# Substitutions in a minibinder against a Frigidibacter polyketide cyclase/dehydrase and lipid transport protein

The target is a polyketide cyclase/dehydrase and lipid transport protein from Frigidibacter, or possibly one domain of it.

Target sequence: MKFSTKEDIEAPVAFVFAELSDFDGFERAAMRRGATIKRLDRRTEPVAGMSWALEFRWRGRERKMVTDMTAYDPPQAMAFLAESAGFEMVLELSFLEMSRRRTRLAVELQIKPRTLASRIMLQSLKLGKAKLSRKFAARVRMAADEIEARHLKQQS

Starting binder sequence: QEEYGENYSFFDFLADWALELLRDAPEDSPAAEVRDQLYLFALSLAGAGAASGSVMSAEERVAWLLGEDEEEEEQ

Co-folded model of the target and the binder:
């Protein structure tokens, strides 16, 4: 099952990439939502091969996930692969410089089953996928608007 | 007070998209399980800045994901 969208952002490619790679700030946001996160490698800066474990008690269940950064190519791309007991998830972000002041952000999110039970569970979303896809695109547009707003505030 | 611009990241927008999914799913349904996984994925993407921890082998990752932390007593 795949969700994808492209959004044009009125900001330089380096600025847009930096906004999506502020991982220290992101960690605080995850902890604020109740997640425990622990690195599983010894790398000291963002690079392909970084990995981490997430542990989170959500809706009365213990939730576990391991995530790998599979690509980190500033300012053009980053990608992530995550695994849980029943699912594999991929996020791919690409950044195309349209001009010195405009970036095209392409976002692709995919979820795949690792078990027969998980495959059956994914079937339950198919009736609602069109609505989910529209809301996905809308949320990415909102994020793009926020990045544009921050860029404008930083220009004197 | 927190506002959108300072601590609200791209991955927070993905997490909120997933939470909207969860709001509409019947509790404990198969659909709700998938939507929970998408939420966890969005949260995990925020974890790339986490401090270094223990290295984990491929076998250890599989065992950890399957919930092997339960002790095996029986003397």
């Amino acid at each position: 099952m795949k969700f994808s969208t492209k959004e044009d952002i009125e900001a330089p490619v380096a600025f847009v990439f930096a906004e999506l790679s502020d991982f220290d700030g992101f960690e605080r946001a995850a902890m604020r939502r109740g997640a425990t996160i622990k690195r599983l490698d010894r790398r000291t800066e963002p690079v392909a091969g970084m990995s981490w474990a997430l542990e989170f008690r959500w809706r009365g269940r213990e939730r576990k996930m391991v995530t790998d950064m599979t690509a980190y190519d500033p300012p053009q791309a980053m990608a992530f692969l995550a695994e849980s007991a029943g699912f594999e998830m991929v996020l791919e972000l690409s950044f195309l410089e349209m001009s010195r002041r405009r970036t095209r952000l392409a976002v692709e999110l995919q979820i795949k089953p690792r078990t027969l039970a998980s495959r059956i569970m994914l079937q339950s979303l198919k009736l609602g996928k069109a609505k989910l896809s529209r809301k996905f695109a809308a949320r990415v547009r909102m994020a793009a608007d926020e990045i544009e707003a921050r860029h404008l505030k930083q220009q004197s | 007070q927190e506002e959108y611009g300072e601590n609200y990241s791209f991955f927070d927008f993905l997490a909120d998209w997933a939470l909207e999914l969860l709001r509409d799913a019947p509790e404990d349904s198969p659909a709700a399980e998938v939507r929970d996984q998408l939420y966890l994925f969005a949260l995990s993407l925020a974890g790339a800045g986490a401090a270094s921890g223990s290295v984990m082998s491929a076998e250890e990752r599989v065992a950890w994901l399957l919930g092997e932390d339960e002790e095996e007593e029986e003397q």

All structures and all effects on binding described here come from computation, not from experiment.

## L45K

Predicted affinity decreases sharply with L45K. In the starting binder, L45 of helix 2 rests against the target's F80 and L91. The lysine variant cannot be placed on the target with confidence, so its contacts are unknown, but burying a charge among nonpolar side chains is a likely cost. The starting binder remains the template, the best design so far, on which the next variant is built.

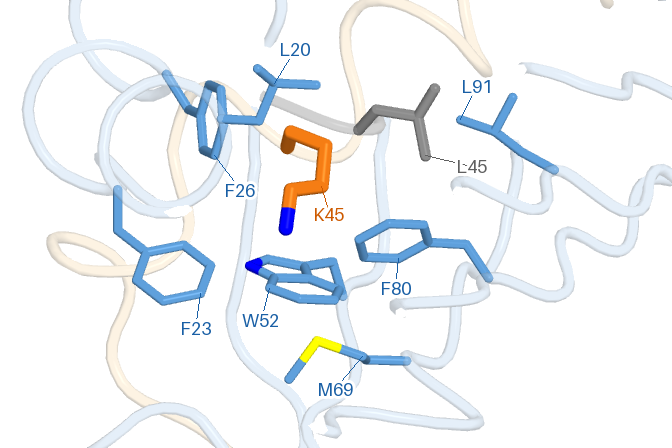
L45K, with the old side chain in gray, the new one in orange and target residues, including F80 and L91, in blue. Here and below, any dashes link polar atoms that lie close in one sampled model; the description keeps to bonds found in a majority of the models.

## R35Y

With R35Y, computed binding goes up. The arginine in helix 2 has no persistent partner, whereas the tyrosine lies against the target's L125 and L132. Its ring probably covers a hydrophobic patch that suits a charged side chain poorly. Elsewhere, binder D24 gains a salt bridge to target K135, and binder E27 loses one to target R59. This variant becomes the template.

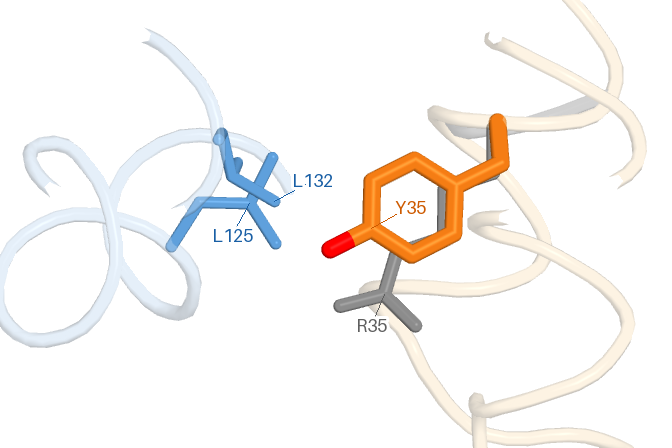
R35Y beside target L125 and L132.

## F11Y/W64F

F11Y/W64F leaves predicted affinity essentially unchanged. In helix 1, F11 contacts the target's F26, L91 and L93, and the tyrosine keeps only F26. In helix 3, F64 still covers target A53, E55, K64 and V66, though the binder's backbone hydrogen bond to K64 disappears. A smaller aromatic ring appears adequate there. Neither substitution is kept.

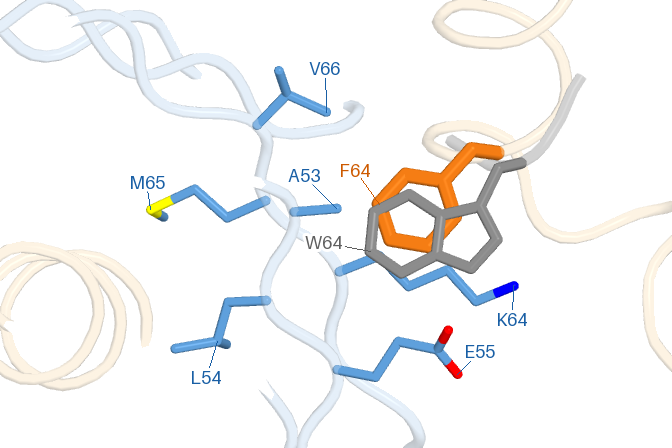
W64F with target A53, E55, K64 and V66.

## F41M/A46Y

Computed binding holds steady for F41M/A46Y, both in helix 2. The methionine retains the contacts of F41 with target A82, M89, L91 and L109 but gives up M65 and V90. Y46 preserves a backbone hydrogen bond with target E27 and adds contacts with F26, A29, A30 and R33. A loss at one site may offset a gain at the other, although the pair cannot establish this. The template stays as it is.

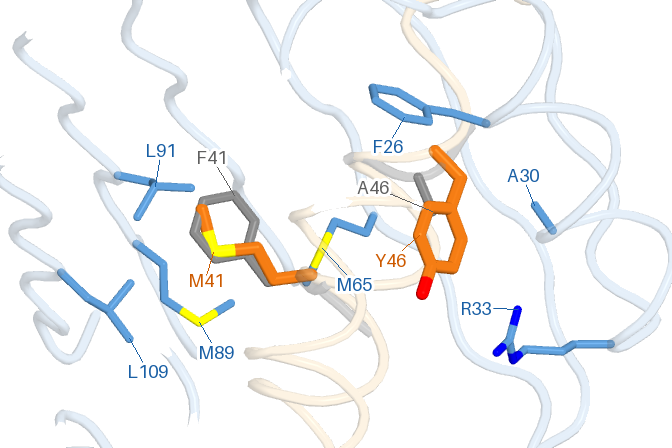
F41M/A46Y among target F26, A30, R33, M65, M89, L91 and L109.

## L21F/Q37W

The L21F/Q37W variant has about the same predicted affinity as the template. F21 in helix 1 extends the leucine's contact with target L132 to K131 and K135. In helix 2, Q37 hydrogen-bonds to target S84 and touches F87 and M89; the tryptophan loses the bond and M89 while spreading over R63, K64 and M65. The larger rings fit without evident benefit and are not retained.

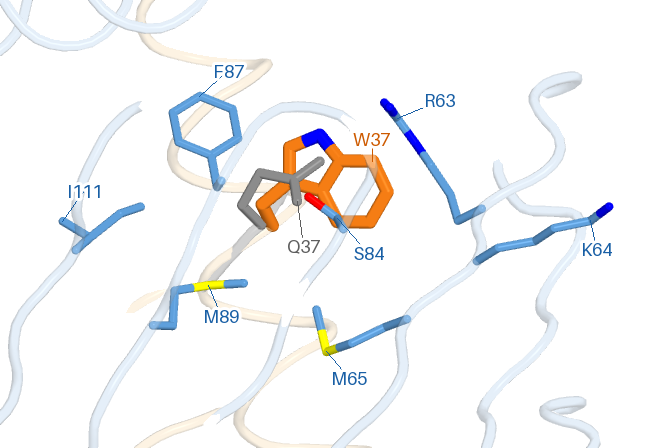
Q37W near target R63, K64, M65, S84 and F87.

## D36L/S44T

Predicted affinity increases with D36L/S44T, both in helix 2. D36 hydrogen-bonds to target W58 and forms salt bridges with R59 and R63. The leucine trades these polar interactions for nonpolar contact with F56, while remaining against W58 and R63. T44 sits against target W52, losing the serine's hydrogen bonds to W52 and T67 and its contact with L54.

These aromatic surfaces may reward hydrophobic coverage more than polar bonds, which must compete with water. Neither substitution is tested alone, so the credit belongs to the pair, and both enter the template.

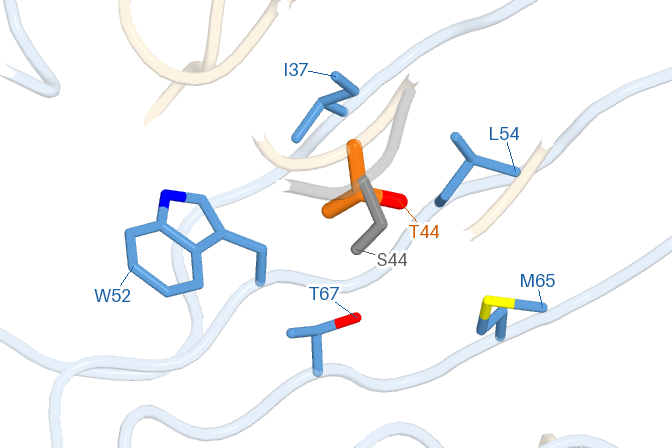
S44T with target W52, L54 and T67.

## F11Y

On its own, F11Y makes no appreciable difference to computed binding. In the current template, F11 lies among target F26, F80, L91 and L93. The tyrosine keeps all but F80, reaches L20 and F23, and hydrogen-bonds to the L20 backbone. That bond may just repay the cost of burying a hydroxyl. The template retains F11.

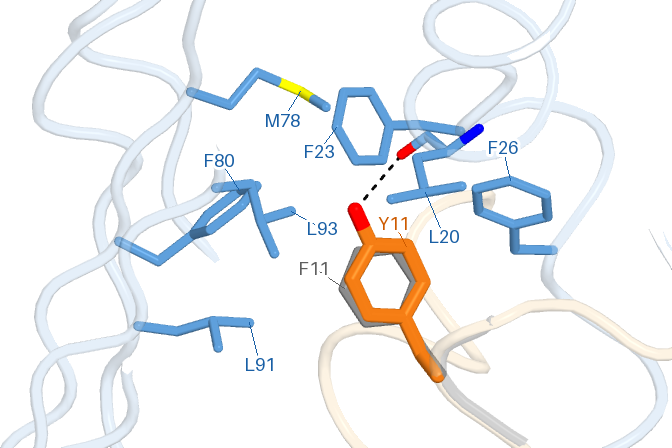
F11Y surrounded by target L20, F23, F26, F80, L91 and L93.

## L14M/E20L

Computed binding goes down with L14M/E20L, both in helix 1. M14 meets the same target residues as the leucine, L91 and F136. The binder's E20, however, forms a salt bridge with target R139, which a leucine only grazes. The lost charge pair is a plausible cause, though the more flexible methionine could also contribute. The variant is set aside.

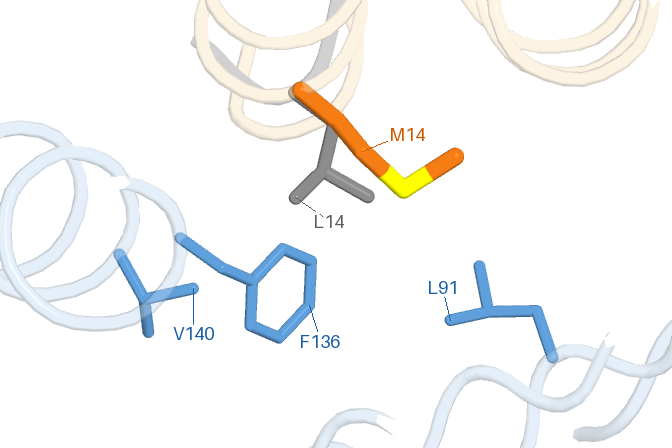
L14M next to target L91, F136 and V140.

## A51P/V55I

For A51P/V55I, in the loop between helices 2 and 3, predicted affinity increases. A51 only brushes target I37, K38 and R39, whereas P51 makes a backbone-to-backbone hydrogen bond with R39. I55 lies along target R42, as the valine does. Proline may hold the loop in a shape suited to this strand, and isoleucine offers a little more nonpolar surface, but their effects are not separated. Both are carried forward.

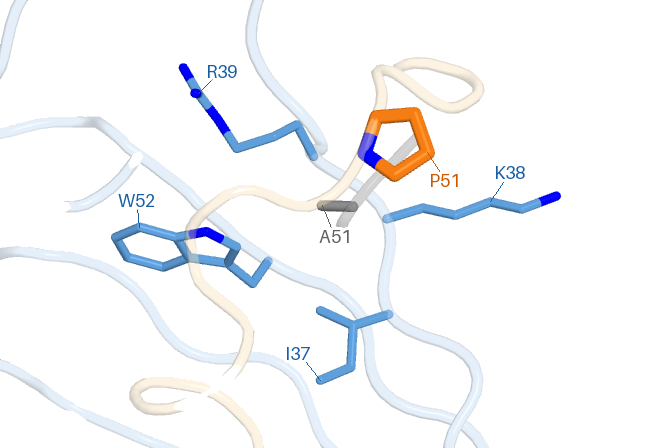
A51P alongside target I37, K38, R39 and W52.

## F11M/I55L

A large decrease in predicted affinity follows F11M/I55L. Of the target residues around F11, namely F26, F80, L91 and L93, the methionine holds only L91. In the loop, L55 lets go of target R42, and binder D16 also loses its salt bridge to target R139. The pocket around position 11 may need an aromatic ring, and position 55 a β-branched side chain; either change could account for the drop. The template is unchanged.

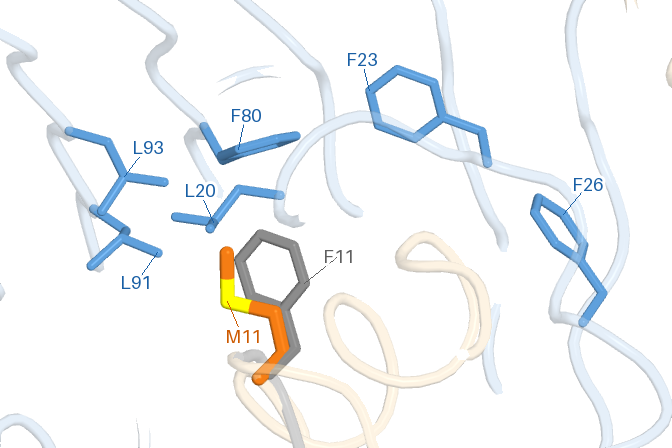
F11M with target F26, F80, L91 and L93.

## L40A/W64Y

L40A/W64Y brings computed binding down. L40 in helix 2 spans target L54, F56, R63 and M65, and the alanine reaches only F56 and M65. In helix 3, Y64 loses contact with target E55 and V66 but hydrogen-bonds to the backbone of L54 and M65. Binder T44, L45 and A48 also lose interactions with target W52. Since phenylalanine is tolerated at position 64 in an earlier pair, the shortened side chain at 40 is the likelier cause, although this is unproven. Neither substitution is adopted.

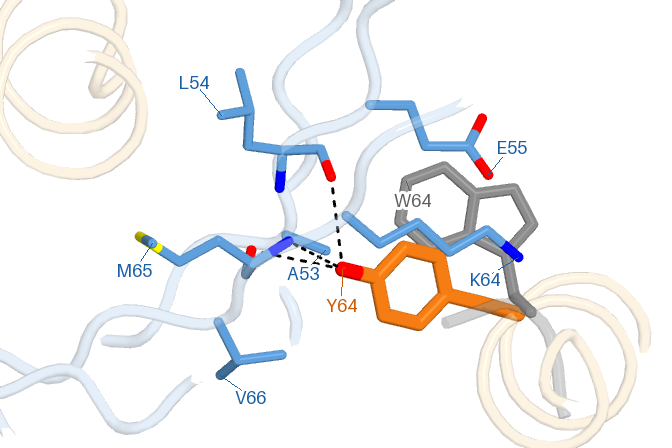
W64Y near target A53, L54, K64 and M65, with the old binder laid onto the new pose.

## D12E/P30A

Predicted affinity stays level with D12E/P30A. D12 in helix 1 has no lasting contact in this template, while the longer glutamate reaches target A29 and forms a salt bridge with R32. At the start of helix 2, alanine touches target M121 just as proline does. The added charge pair brings no net gain, perhaps because water competes for it. The template is retained.

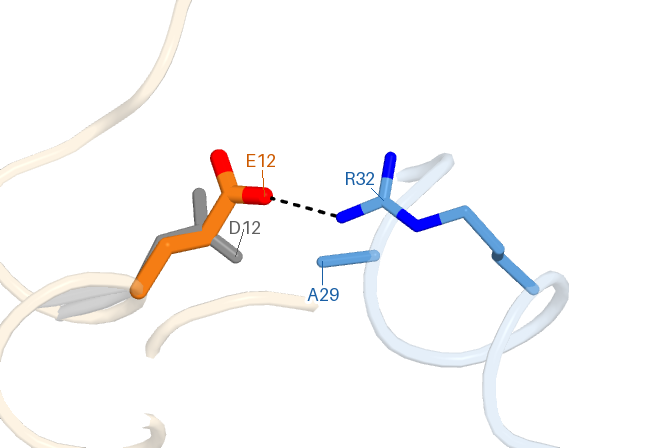
D12E beside target A29 and R32.

## F11A/A15E

With F11A/A15E, both in helix 1, computed binding goes down steeply. A11 keeps none of the ring's contacts with target F26, F80, L91 and L93. E15 forms a salt bridge with target R33, which the original alanine hardly reaches. An underfilled hydrophobic pocket probably outweighs the new charge pair, in line with the methionine variant at position 11, though a cost from E15 cannot be excluded. The variant is discarded.

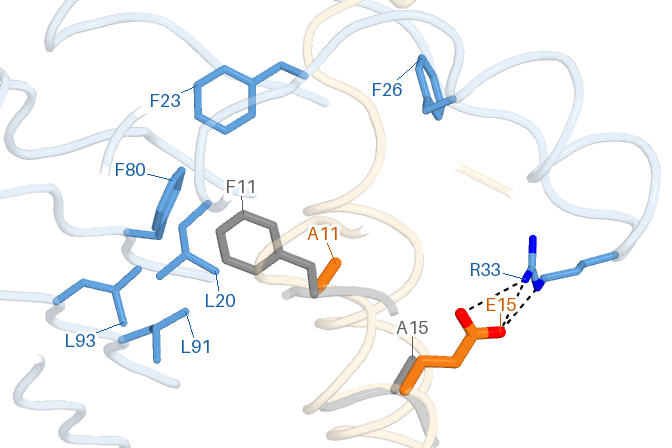
F11A/A15E with target F26, R33, F80, L91 and L93.

## Y4E/E6Q

No clear change in predicted affinity accompanies Y4E/E6Q, in the N-terminal loop. Position 4 loses its contact with target E146. A backbone hydrogen bond to target R150 appears at Q6 as one disappears at binder G5, suggesting that this tail can rearrange at little cost. The template keeps Y4 and E6.

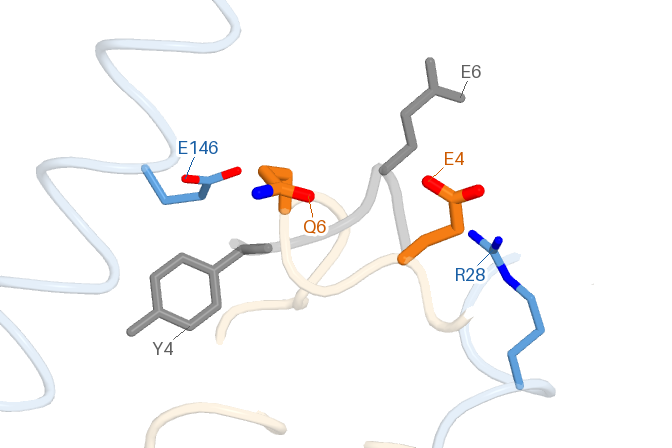
Y4E/E6Q near target R28 and E146, with the old binder laid onto the new pose.

## A31V/S52A

Computed binding is much the same after A31V/S52A. In helix 2, valine firms up the alanine's marginal contact with target S124 and L125. At loop position 52, serine and alanine both only skim target R39 and R42. The closer fit at position 31 yields no evident advantage, and neither substitution is kept.

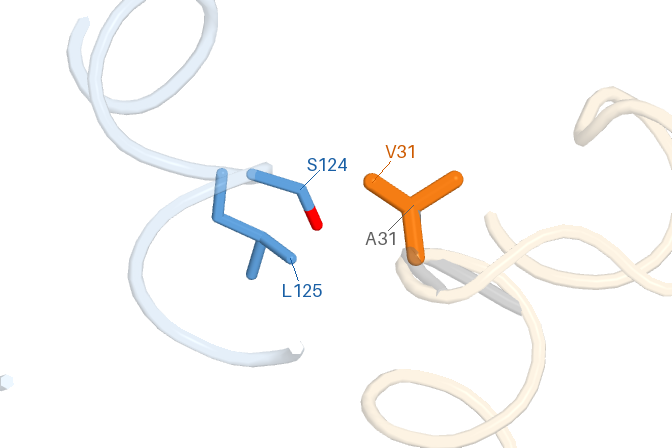
A31V against target S124 and L125.

## E27Q

E27Q has little effect on predicted affinity. In the loop between helices 1 and 2, the glutamine still lies against target R59 but cannot form the glutamate's salt bridge. Because this substitution is made alone, it suggests that the charge pair contributes little. E27 stays in the template.

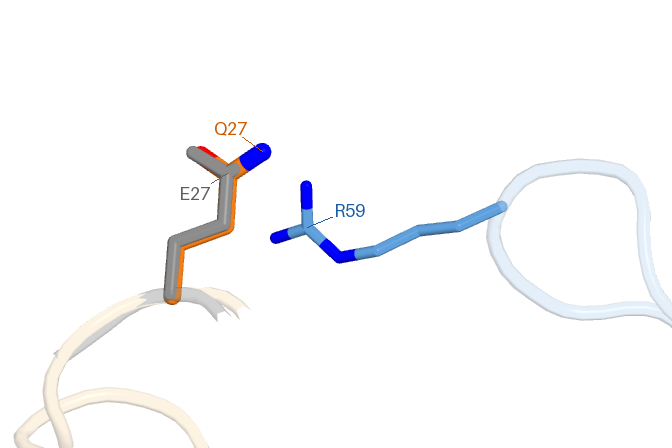
E27Q next to target R59.

## E33N/Q37L

Predicted affinity decreases for E33N/Q37L, both in helix 2. N33 stays against target M121 but loses the salt bridge to R63. L37 forfeits the hydrogen bond to target S84, keeps F87 and M89, and adds M65 and A85. Tryptophan at position 37 also loses that bond, in a pair with no net penalty, which points tentatively to the missing charge at 33. The variant is not carried forward.

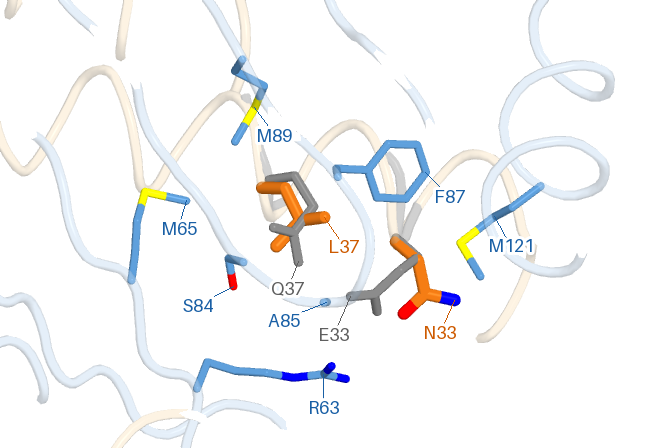
E33N/Q37L with target R63, M65, S84, F87, M89 and M121.

## Q37N

Q37N leaves computed binding about where it is. Although shorter by a methylene group, the asparagine preserves both the hydrogen bond to target S84 and the contacts with F87 and M89. Either amide seems to suit this partly polar site, and the template keeps glutamine.

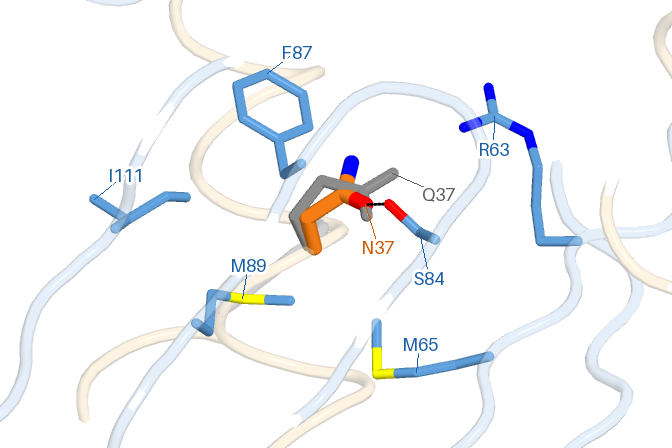
Q37N beside target S84, F87 and M89.

## L36F/L65E

For L36F/L65E, computed binding goes down. In helix 2, F36 keeps target F56 and R63 but loses W58. In helix 3, L65 covers target K64, M65, V66 and E83, whereas the glutamate makes no stable contact. A charge probably suits this surface poorly, particularly near the acidic E83, but the bulkier ring at 36 may share the blame. The template stands.

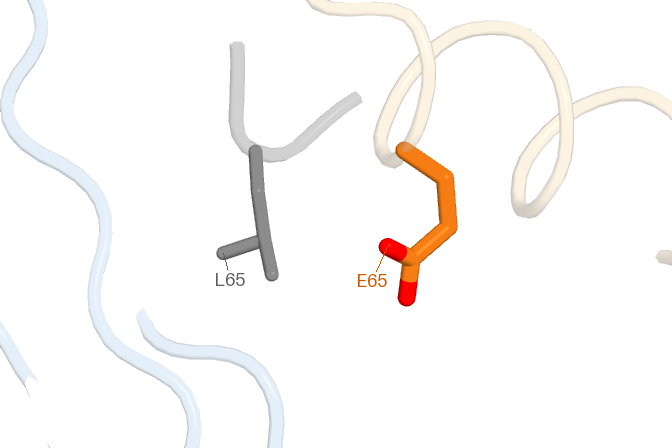
L65E, with the old binder laid onto the new pose and no target residue close enough to be drawn.

## The best design

The best design carries R35Y, D36L/S44T and A51P/V55I. Its predicted affinity is far higher than that of the starting binder, and its interface is modelled with confidence.

Final binder sequence: QEEYGENYSFFDFLADWALELLRDAPEDSPAAEVYLQLYLFALTLAGAGAPSGSIMSAEERVAWLLGEDEEEEEQ

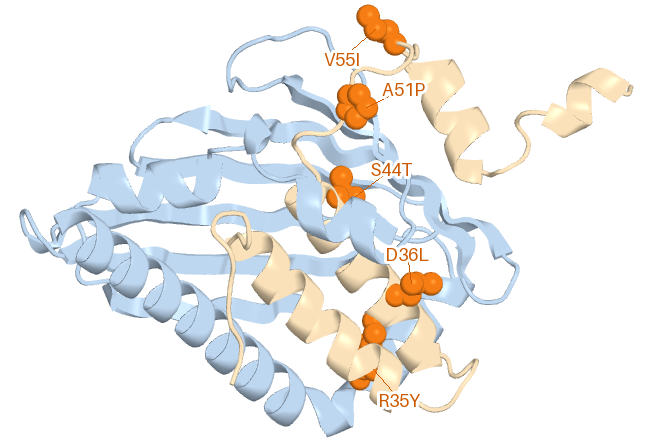
The whole final complex, with the target in pale blue, the binder in pale orange and the side chains that differ from the start as orange spheres.

## What the target wants from a binder

The predictions favor a largely hydrophobic interface built on helices 1 and 2. Binder position 11 appears to need an aromatic ring, phenylalanine or tyrosine, among target F26, L91 and L93, and position 45 a nonpolar side chain such as leucine against target F80. Binder F10, F13, W17, V34 and L38 also make nonpolar contacts, but their requirements are untested. Position 41 reaches target M89, L91 and L109 with either phenylalanine or methionine.

Tyrosine at 35, over target L125 and L132, is the only substitution that increases predicted affinity in isolation. Leucine at 36, against target F56 and W58, is favored together with threonine at 44, against target W52. In the loop, proline at 51 and isoleucine at 55 are jointly favored along target R39 and R42. The models also support keeping leucine at 40 and 65 and an aromatic residue at 64.

Salt bridges appear unequal in value. Those from binder E20 to target R139 and from binder E33 to target R63 seem worth preserving, although the evidence comes from paired substitutions. The charge at binder position 27 is dispensable, and variants with new charge pairs at 12 or 15 show no net gain. The predictions argue most clearly against lysine at 45 and, less directly, against a charge at 65, a nonaromatic residue at 11, a small one at 40 and leucine at 55.